Student: The target is a PRELI/MSF1 domain-containing protein from Rhabditida: MRFWDAPQYLFNYTFNEVSGVFYERYPNSYAKHIISEDVLDREITKDQIITRKLIVKKGNSFLNAVPKWMSKLASVKTIPTIEESVFDLKTRMLTTYTRNVAARDILILDEKCYYRPHDQHKTELQRAVACNVNYGRFSGLIEKVIVMTFRKSIKKTMAGFNEKLEERFGRHTNQRNLGLANFRSPPIKLEKV

The starting minibinder is: MYPDKTVEFTLAGRSFRLFARPDSATVEIDGVEYELENYPYSYRSPEYVSVLNRELEGEDLVLAARFILKDGKEKLRVIAIDGGELIAKDFD

Predicted starting complex, target first:
């Protein structure tokens, strides 16, 4: 099993702006690996919006870096995932949990994200990823390759998110380069069941 | 709580006949039967979604199904992607 706690990401937009665009972040110019995004369920309560989506991704977005001689995972064309998001109006936090829903006996790829106000003008994002591969003698190496490639895919995800923010709210020239800032807040650990 | 459902549809020139129960599902695709696997649907509750993800004749299929309650009526929500074609529909 391999874990990655991403560096804090700072959006140059308010929490209301970021959380609003979150629901419409696809399609965009950088997310060509998203085959489909379909809402499976949405619950709206007094204080929360809970959304569950089926997001089908192309396998070549992060599995093609695995050599085919090492694992049949290199040949996977599609990866169905479920994203559960909880927007909490009272705590002012957007939490997402994303997992693959295919072949979890050989590949577990789990992601947790927390979005919250950083200040009145900026939003922070904390991301944690867990990868487990159970596929022969190369499982640990395959995990490393998948995590490294997934980190590259996240850069595209953030570029697309910012594209949608700029389209809707315009550009903040003095702050547009803060999206991948090296600021670190205390990491948010993935919860065990 | 949900009754068994049988639904039929055509996608990408293939005929689908889905047999869904609350705890299991199978699909017959052009006369060949496949079992769907149940996955946790939510981190907040013990609900499941039934999923089939496999290759058919060089094209990847993703089929997801779950029971819903819509306007007081029990339905089966189905999302399927076959070779780039998509269906997303609630079946009675």
């Amino acid at each position: 099993m391999r874990f990655w706690d991403a560096p804090q990401y700072l959006f140059n937009y308010t929490f209301n702006e970021v959380s609003g665009v979150f629901y419409e972040r696809y399609p965009n110019s950088y997310a060509k690996h998203i085959i489909s995004e379909d809402v499976l369920d949405r619950e709206i309560t007094k204080d929360q919006i809970i959304t569950r989506k089926l997001i089908v991704k192309k396998g070549n977005s992060f599995l093609n870096a695995v050599p085919k001689w090492m694992s049949k995972l290199a040949s996977v064309k599609t990866i169905p995932t479920i994203e559960e998001s909880v927007f909490d109006l009272k705590t002012r936090m957007l939490t997402t949990y994303t997992r693959n829903v295919a072949a979890r006996d050989i590949l577990i790829l789990d992601e947790k994200c927390y979005y919250r106000p950083h200040d009145q003008h900026k939003t922070e994002l904390q991301r944690a990823v867990a990868c487990n591969v159970n596929y022969g003698r190369f499982s640990g190496l395959i995990e490393k390759v998948i995590v490294m490639t997934f980190r590259k895919s996240i850069k595209k995800t953030m570029a697309g998110f910012n594209e949608k923010l700029e389209e809707r709210f315009g550009r903040h020239t003095n702050q547009r380069n803060l999206g991948l800032a090296n600021f670190r807040s205390p990491p948010i650990k993935l919860e065990k069941v | 709580m949900y009754p068994d459902k049988t639904v039929e549809f055509t996608l990408a020139g293939r005929s689908f006949r889905l047999f869904a129960r609350p705890d299991s599902a199978t699909v017959e695709i052009d006369g060949v039967e496949y079992e769907l696997e149940n996955y946790p649907y939510s981190y907040r509750s013990p609900e499941y979604v039934s999923v089939l993800n496999r290759e058919l004749e060089g094209e990847d299929l993703v089929l997801a199904a779950r029971f819903i309650l819509k306007d007081g009526k029990e339905k089966l929500r189905v999302i399927a992607i076959d070779g780039g074609e998509l269906i997303a529909k609630d079946f009675d």

Where do they meet?

Tutor: Binder strands and loops cover a target sheet, where hydrophobic Leu54, Val56, Pro80 and Ile82 lie among charged Asp38, Asp41, Arg52 and Glu84. All structures and binding effects here come from computation, not experiment.

Student: The first step is Tyr39→Phe. This binder tyrosine lies against target Val101, Ala102 and Arg104 and hydrogen-bonds to Ala103's backbone.

Tutor: Computed binding holds steady, so tyrosine stays. Phenylalanine keeps the packing without the bond, suggesting the hydroxyl adds little.

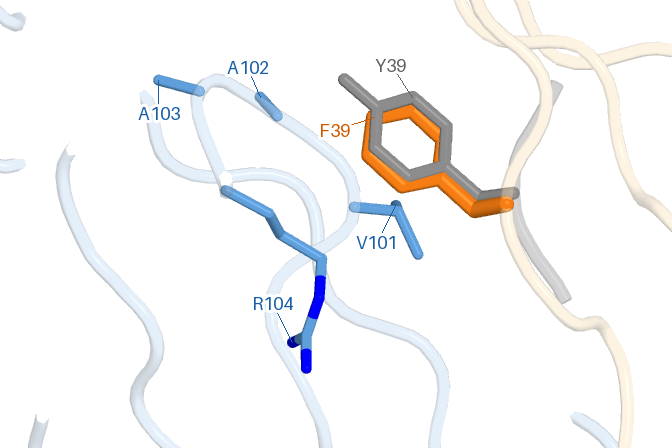
Tyr39→Phe near target Val101 and Arg104, with the old side chain gray, the new orange and target residues blue. Here and below, any dashes link polar atoms that lie close in one sampled model; the text counts only contacts that most of the models share.

Student: And Tyr43→Phe? That loop residue touches target Tyr97 and Arg99, its backbone bonding to Glu84.

Tutor: The prediction is level, and tyrosine remains. Those contacts survive, with added packing against Glu84, so this hydroxyl also seems dispensable.

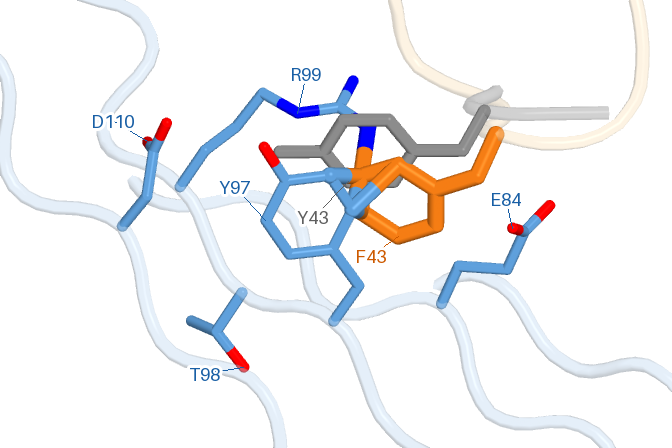
Tyr43→Phe near target Glu84, Tyr97 and Arg99.

Student: What about Leu86→Lys, where leucine grazes target Asp38?

Tutor: Predicted affinity rises sharply, making this the best design so far. Lysine forms a salt bridge with Asp38 and a hydrogen bond to target Ser36, probably satisfying a polar patch that leucine cannot.

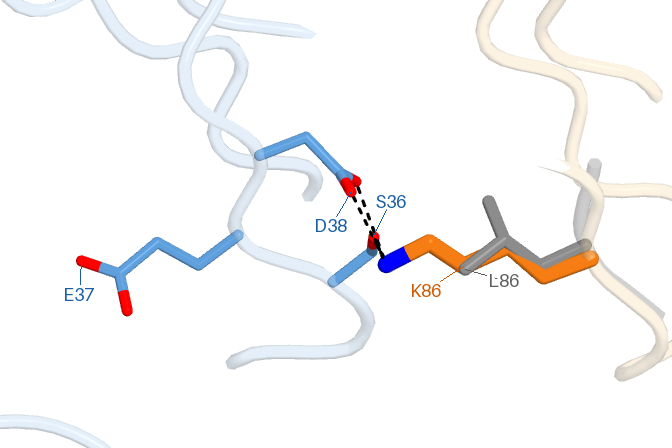
Leu86→Lys near target Ser36 and Asp38.

Student: Next come Arg66→Tyr and Ile79→Leu. Arginine contacts target Asp41; isoleucine, Asp38 and Leu54.

Tutor: The pair comes out far behind in the prediction and is dropped. Tyrosine shifts to target Leu40, bonding to its backbone, while leucine keeps isoleucine's partners. Neighboring contacts rearrange, perhaps reflecting poorer fit, but neither replacement can be singled out.

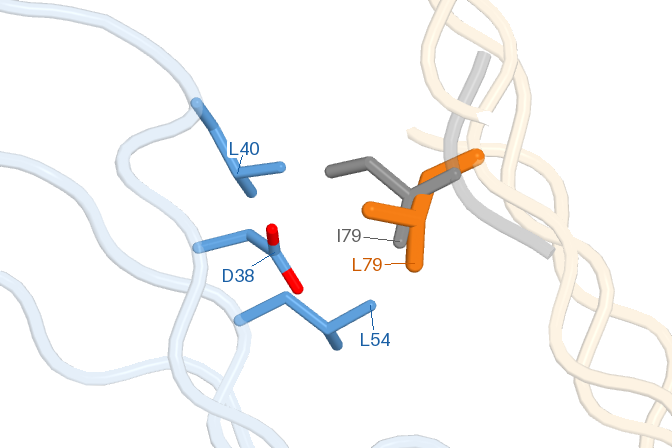
Ile79→Leu near target Asp38, Leu40 and Leu54.

Student: Suppose Tyr39→Phe accompanies Tyr43→Lys? The first tyrosine touches target Val101, Ala102 and Arg104; the second, Glu84 and Tyr97.

Tutor: Computed binding hardly moves, and neither is kept. Phenylalanine loses Ala102; lysine retains Tyr97, loses the Glu84 bond and approaches target Lys112's like charge. The contacts don't explain this tolerance.

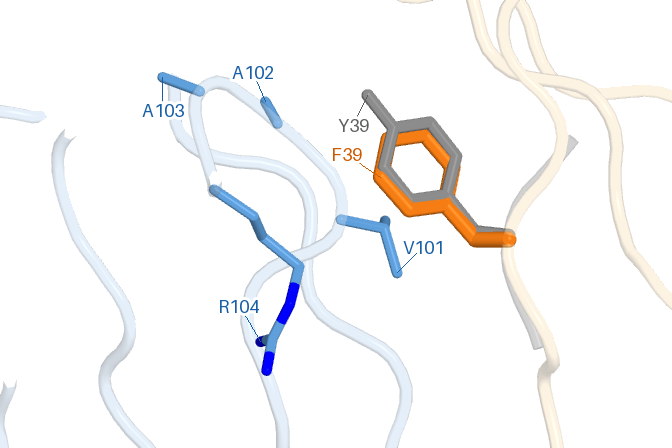
Tyr39→Phe near target Val101, Ala102 and Arg104.

Student: How about Val51→Leu with Lys86→Glu? Valine brushes target Pro80 and Val101, while lysine engages Ser36 and Asp38.

Tutor: This variant is predicted to bind worse and is set aside. Leucine rests on Pro80, while glutamate loses both of lysine's bonds and faces negative Asp38. Repulsion is plausible, though leucine may contribute.

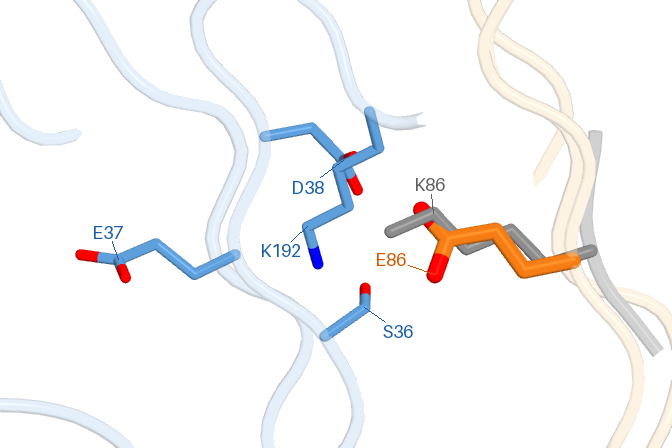
Lys86→Glu near target Ser36 and Asp38.

Student: And Asp60→Pro? Aspartate touches target Lys77 and hydrogen-bonds to Thr78's side chain and backbone.

Tutor: Predicted affinity is about unchanged, so aspartate stays. Proline touches Thr78 without bonding, but binder Asn53 picks up the backbone bond, possibly compensating.

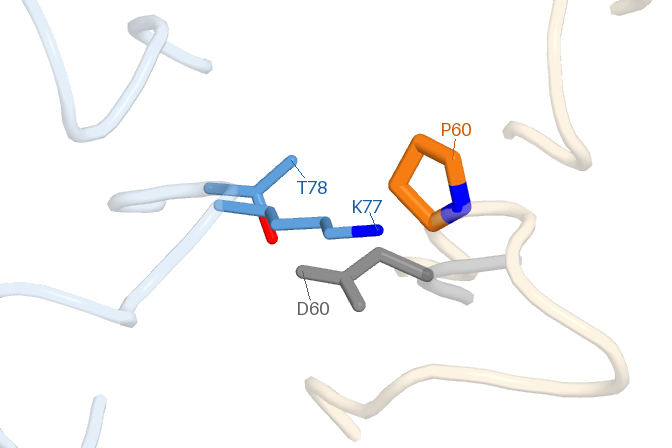
Asp60→Pro near target Lys77 and Thr78.

Student: What of Glu55→Phe with Val62→Lys? Glutamate just reaches target Lys77; valine sits against Val56 and Pro80.

Tutor: Computed binding goes down steeply, and both are discarded. The binder cannot be placed reliably, so its new contacts are unknown. A charge beside hydrophobic residues might be costly, but that is conjecture.

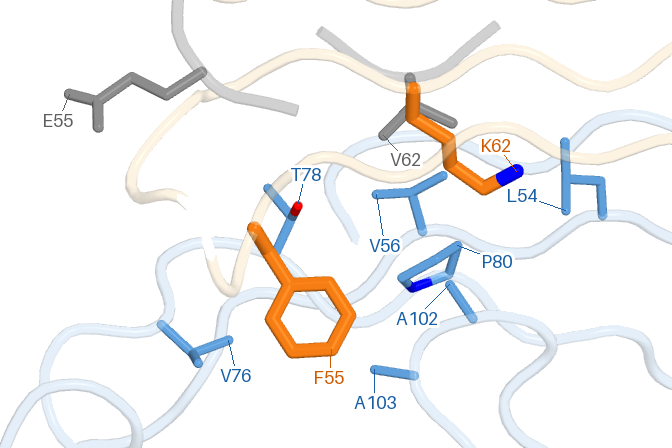
Val62→Lys and Glu55→Phe with target Val56, Thr78 and Pro80.

Student: Then Arg77→Trp? Arginine lies along target Leu40 and bonds to its backbone.

Tutor: The prediction is essentially a tie, leaving arginine in place. Tryptophan only skims Leu40, suggesting that bond matters little.

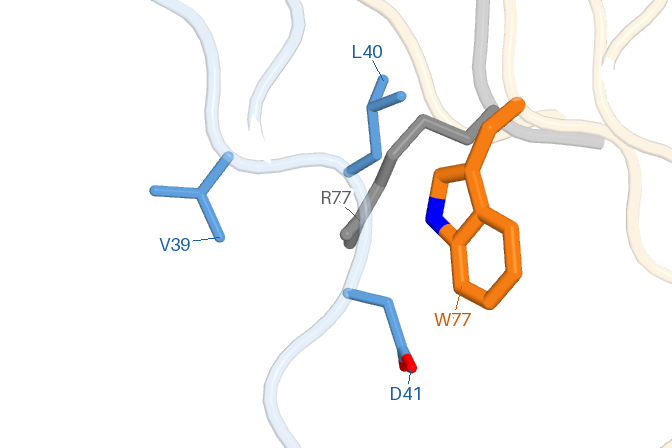
Arg77→Trp near target Val39, Leu40 and Asp41.

Student: What does Val51→Glu do, given valine's light contact with target Pro80 and Val101?

Tutor: Predicted affinity falls sharply, so valine stays. Glutamate presses against Val101, and hydrogen bonds from binder Ser42 and Asn53 to target Arg52 and Thr78 disappear. Stripping water from a charge in this nonpolar spot is probably expensive.

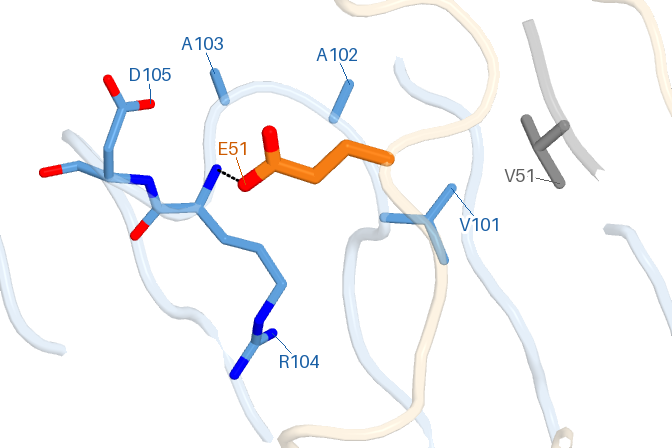
Val51→Glu near target Val101 and Ala102, with the old binder laid onto the new pose.

Student: And Val51→Met with Asp60→Gln? That is the same valine, plus the aspartate contacting target Lys77 and Thr78.

Tutor: Together they are predicted to diminish binding, and neither carries forward. Methionine contacts target Pro80 and Val101, but neither glutamine nor binder Asn53 bonds to Thr78. Extra bulk may displace neighbors, though either replacement could be responsible.

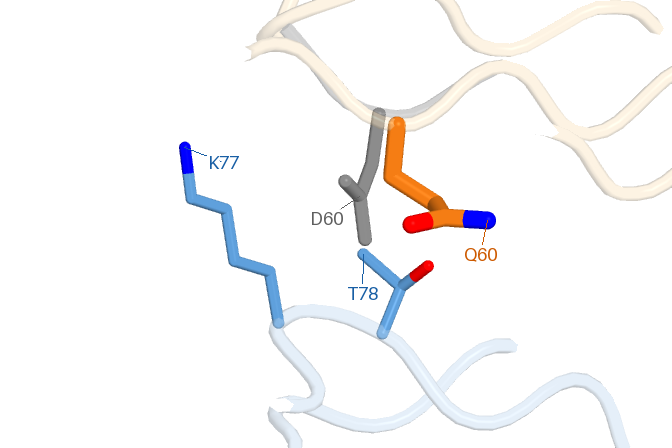
Asp60→Gln near target Lys77 and Thr78.

Student: What about Tyr41→Ala? This loop tyrosine leans on target Arg52 and Ile82.

Tutor: Computed binding goes up, giving a new best design so far. Alanine only brushes those residues and target Glu84, while binder Arg77 gains a bond to target Val39's backbone. Removing the ring may let the surfaces settle together.

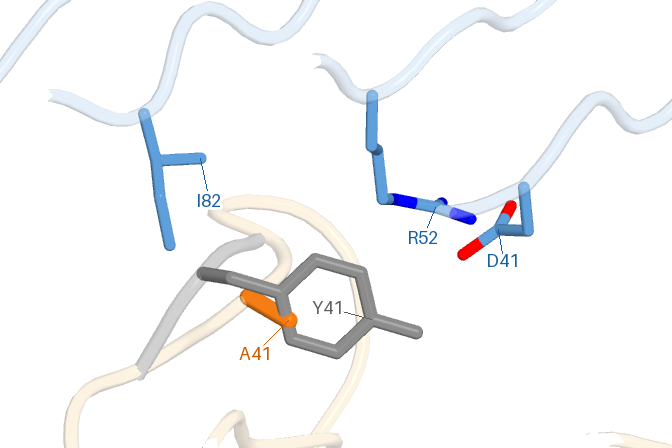
Tyr41→Ala near target Asp41, Arg52 and Ile82.

Student: Next are Asp60→Ala and Arg66→Asn. Aspartate still contacts target Lys77 and Thr78; arginine forms a salt bridge with Asp41 but sits near positive Arg52.

Tutor: The pair comes out ahead in the prediction and joins the best design so far. Alanine makes little contact, while binder Asn53 bonds to Thr78's backbone. The new asparagine touches target Leu40 and bonds to its backbone. Relieved repulsion from Arg52 may help, but neither replacement appears alone.

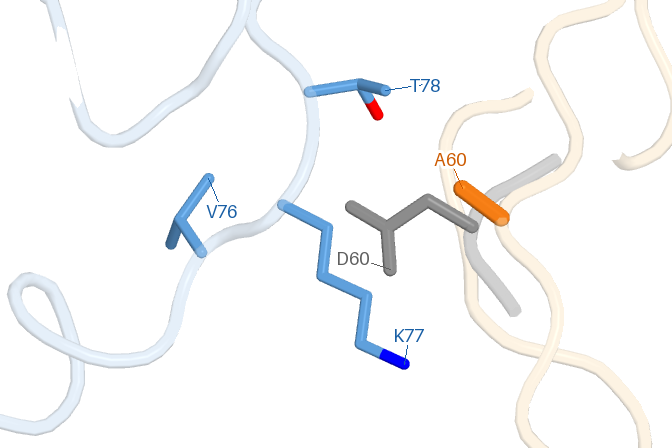
Asp60→Ala near target Lys77 and Thr78.

Student: And Glu37→Tyr, where glutamate hydrogen-bonds to target Ala103's backbone?

Tutor: Predicted affinity stays similar, and glutamate is retained. Tyrosine finds no lasting partner, so that bond seems to contribute little.

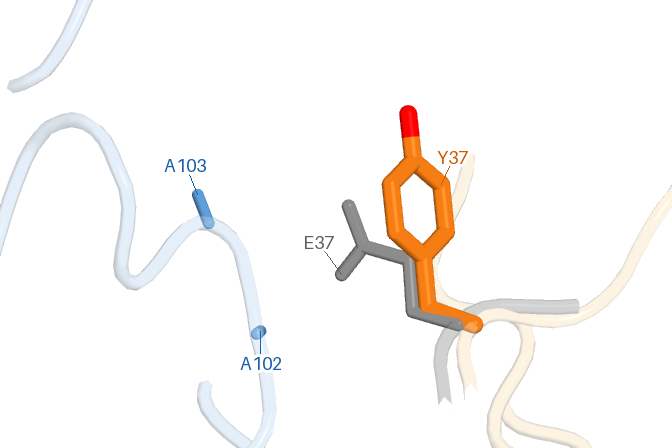
Glu37→Tyr near target Ala102 and Ala103.

Student: How does Val62→Asp fare? Valine now rests against target Val56 and Thr78.

Tutor: Computed binding is much the same, so valine stays. Aspartate keeps Val56 and hydrogen-bonds to Thr78, perhaps offsetting bonds lost by binder Ser42 and Tyr43. Charge itself therefore seems tolerable here.

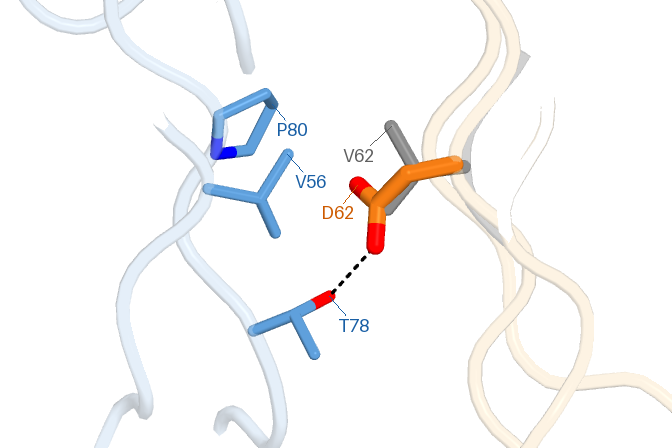
Val62→Asp near target Val56, Thr78 and Pro80.

Student: Which design is best overall?

Tutor: The one carrying Tyr41→Ala, Asp60→Ala, Arg66→Asn and Leu86→Lys, predicted to bind far better than the start, with a confidently modelled interface: MYPDKTVEFTLAGRSFRLFARPDSATVEIDGVEYELENYPASYRSPEYVSVLNRELEGEALVLAANFILKDGKEKLRVIAIDGGEKIAKDFD

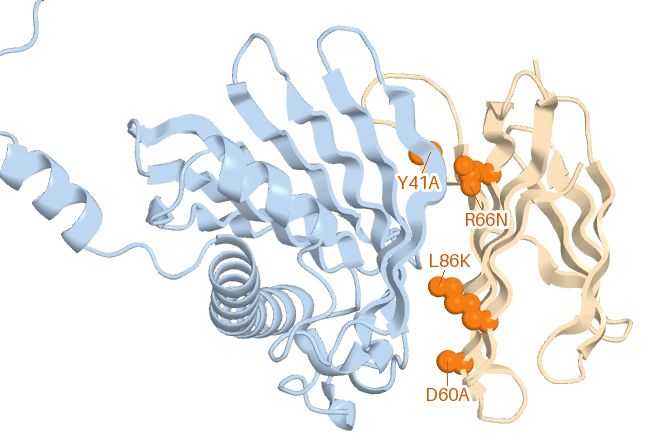
The final complex, target pale blue and binder pale orange, with side chains that differ from the start as orange spheres.

Student: What does this target want from a binder?

Tutor: Most clearly, the predictions favor lysine at binder position 86, facing target Ser36 and Asp38. They also favor small alanine at 41, and alanine at 60 paired with neutral asparagine at 66. Binder Val49, Val51, Ile79 and Ile81 supply hydrophobic packing, Tyr39's ring covers target Val101, and binder Ser42 and Asn53 provide hydrogen bonds. Positions 37, 43 and 77 appear tolerant.

The predictions argue against glutamate at 51. Less certainly, because these replacements come in pairs, they disfavor larger side chains at 51, negative charge at 86, tyrosine at 66 with leucine at 79, and phenylalanine at 55 with lysine at 62.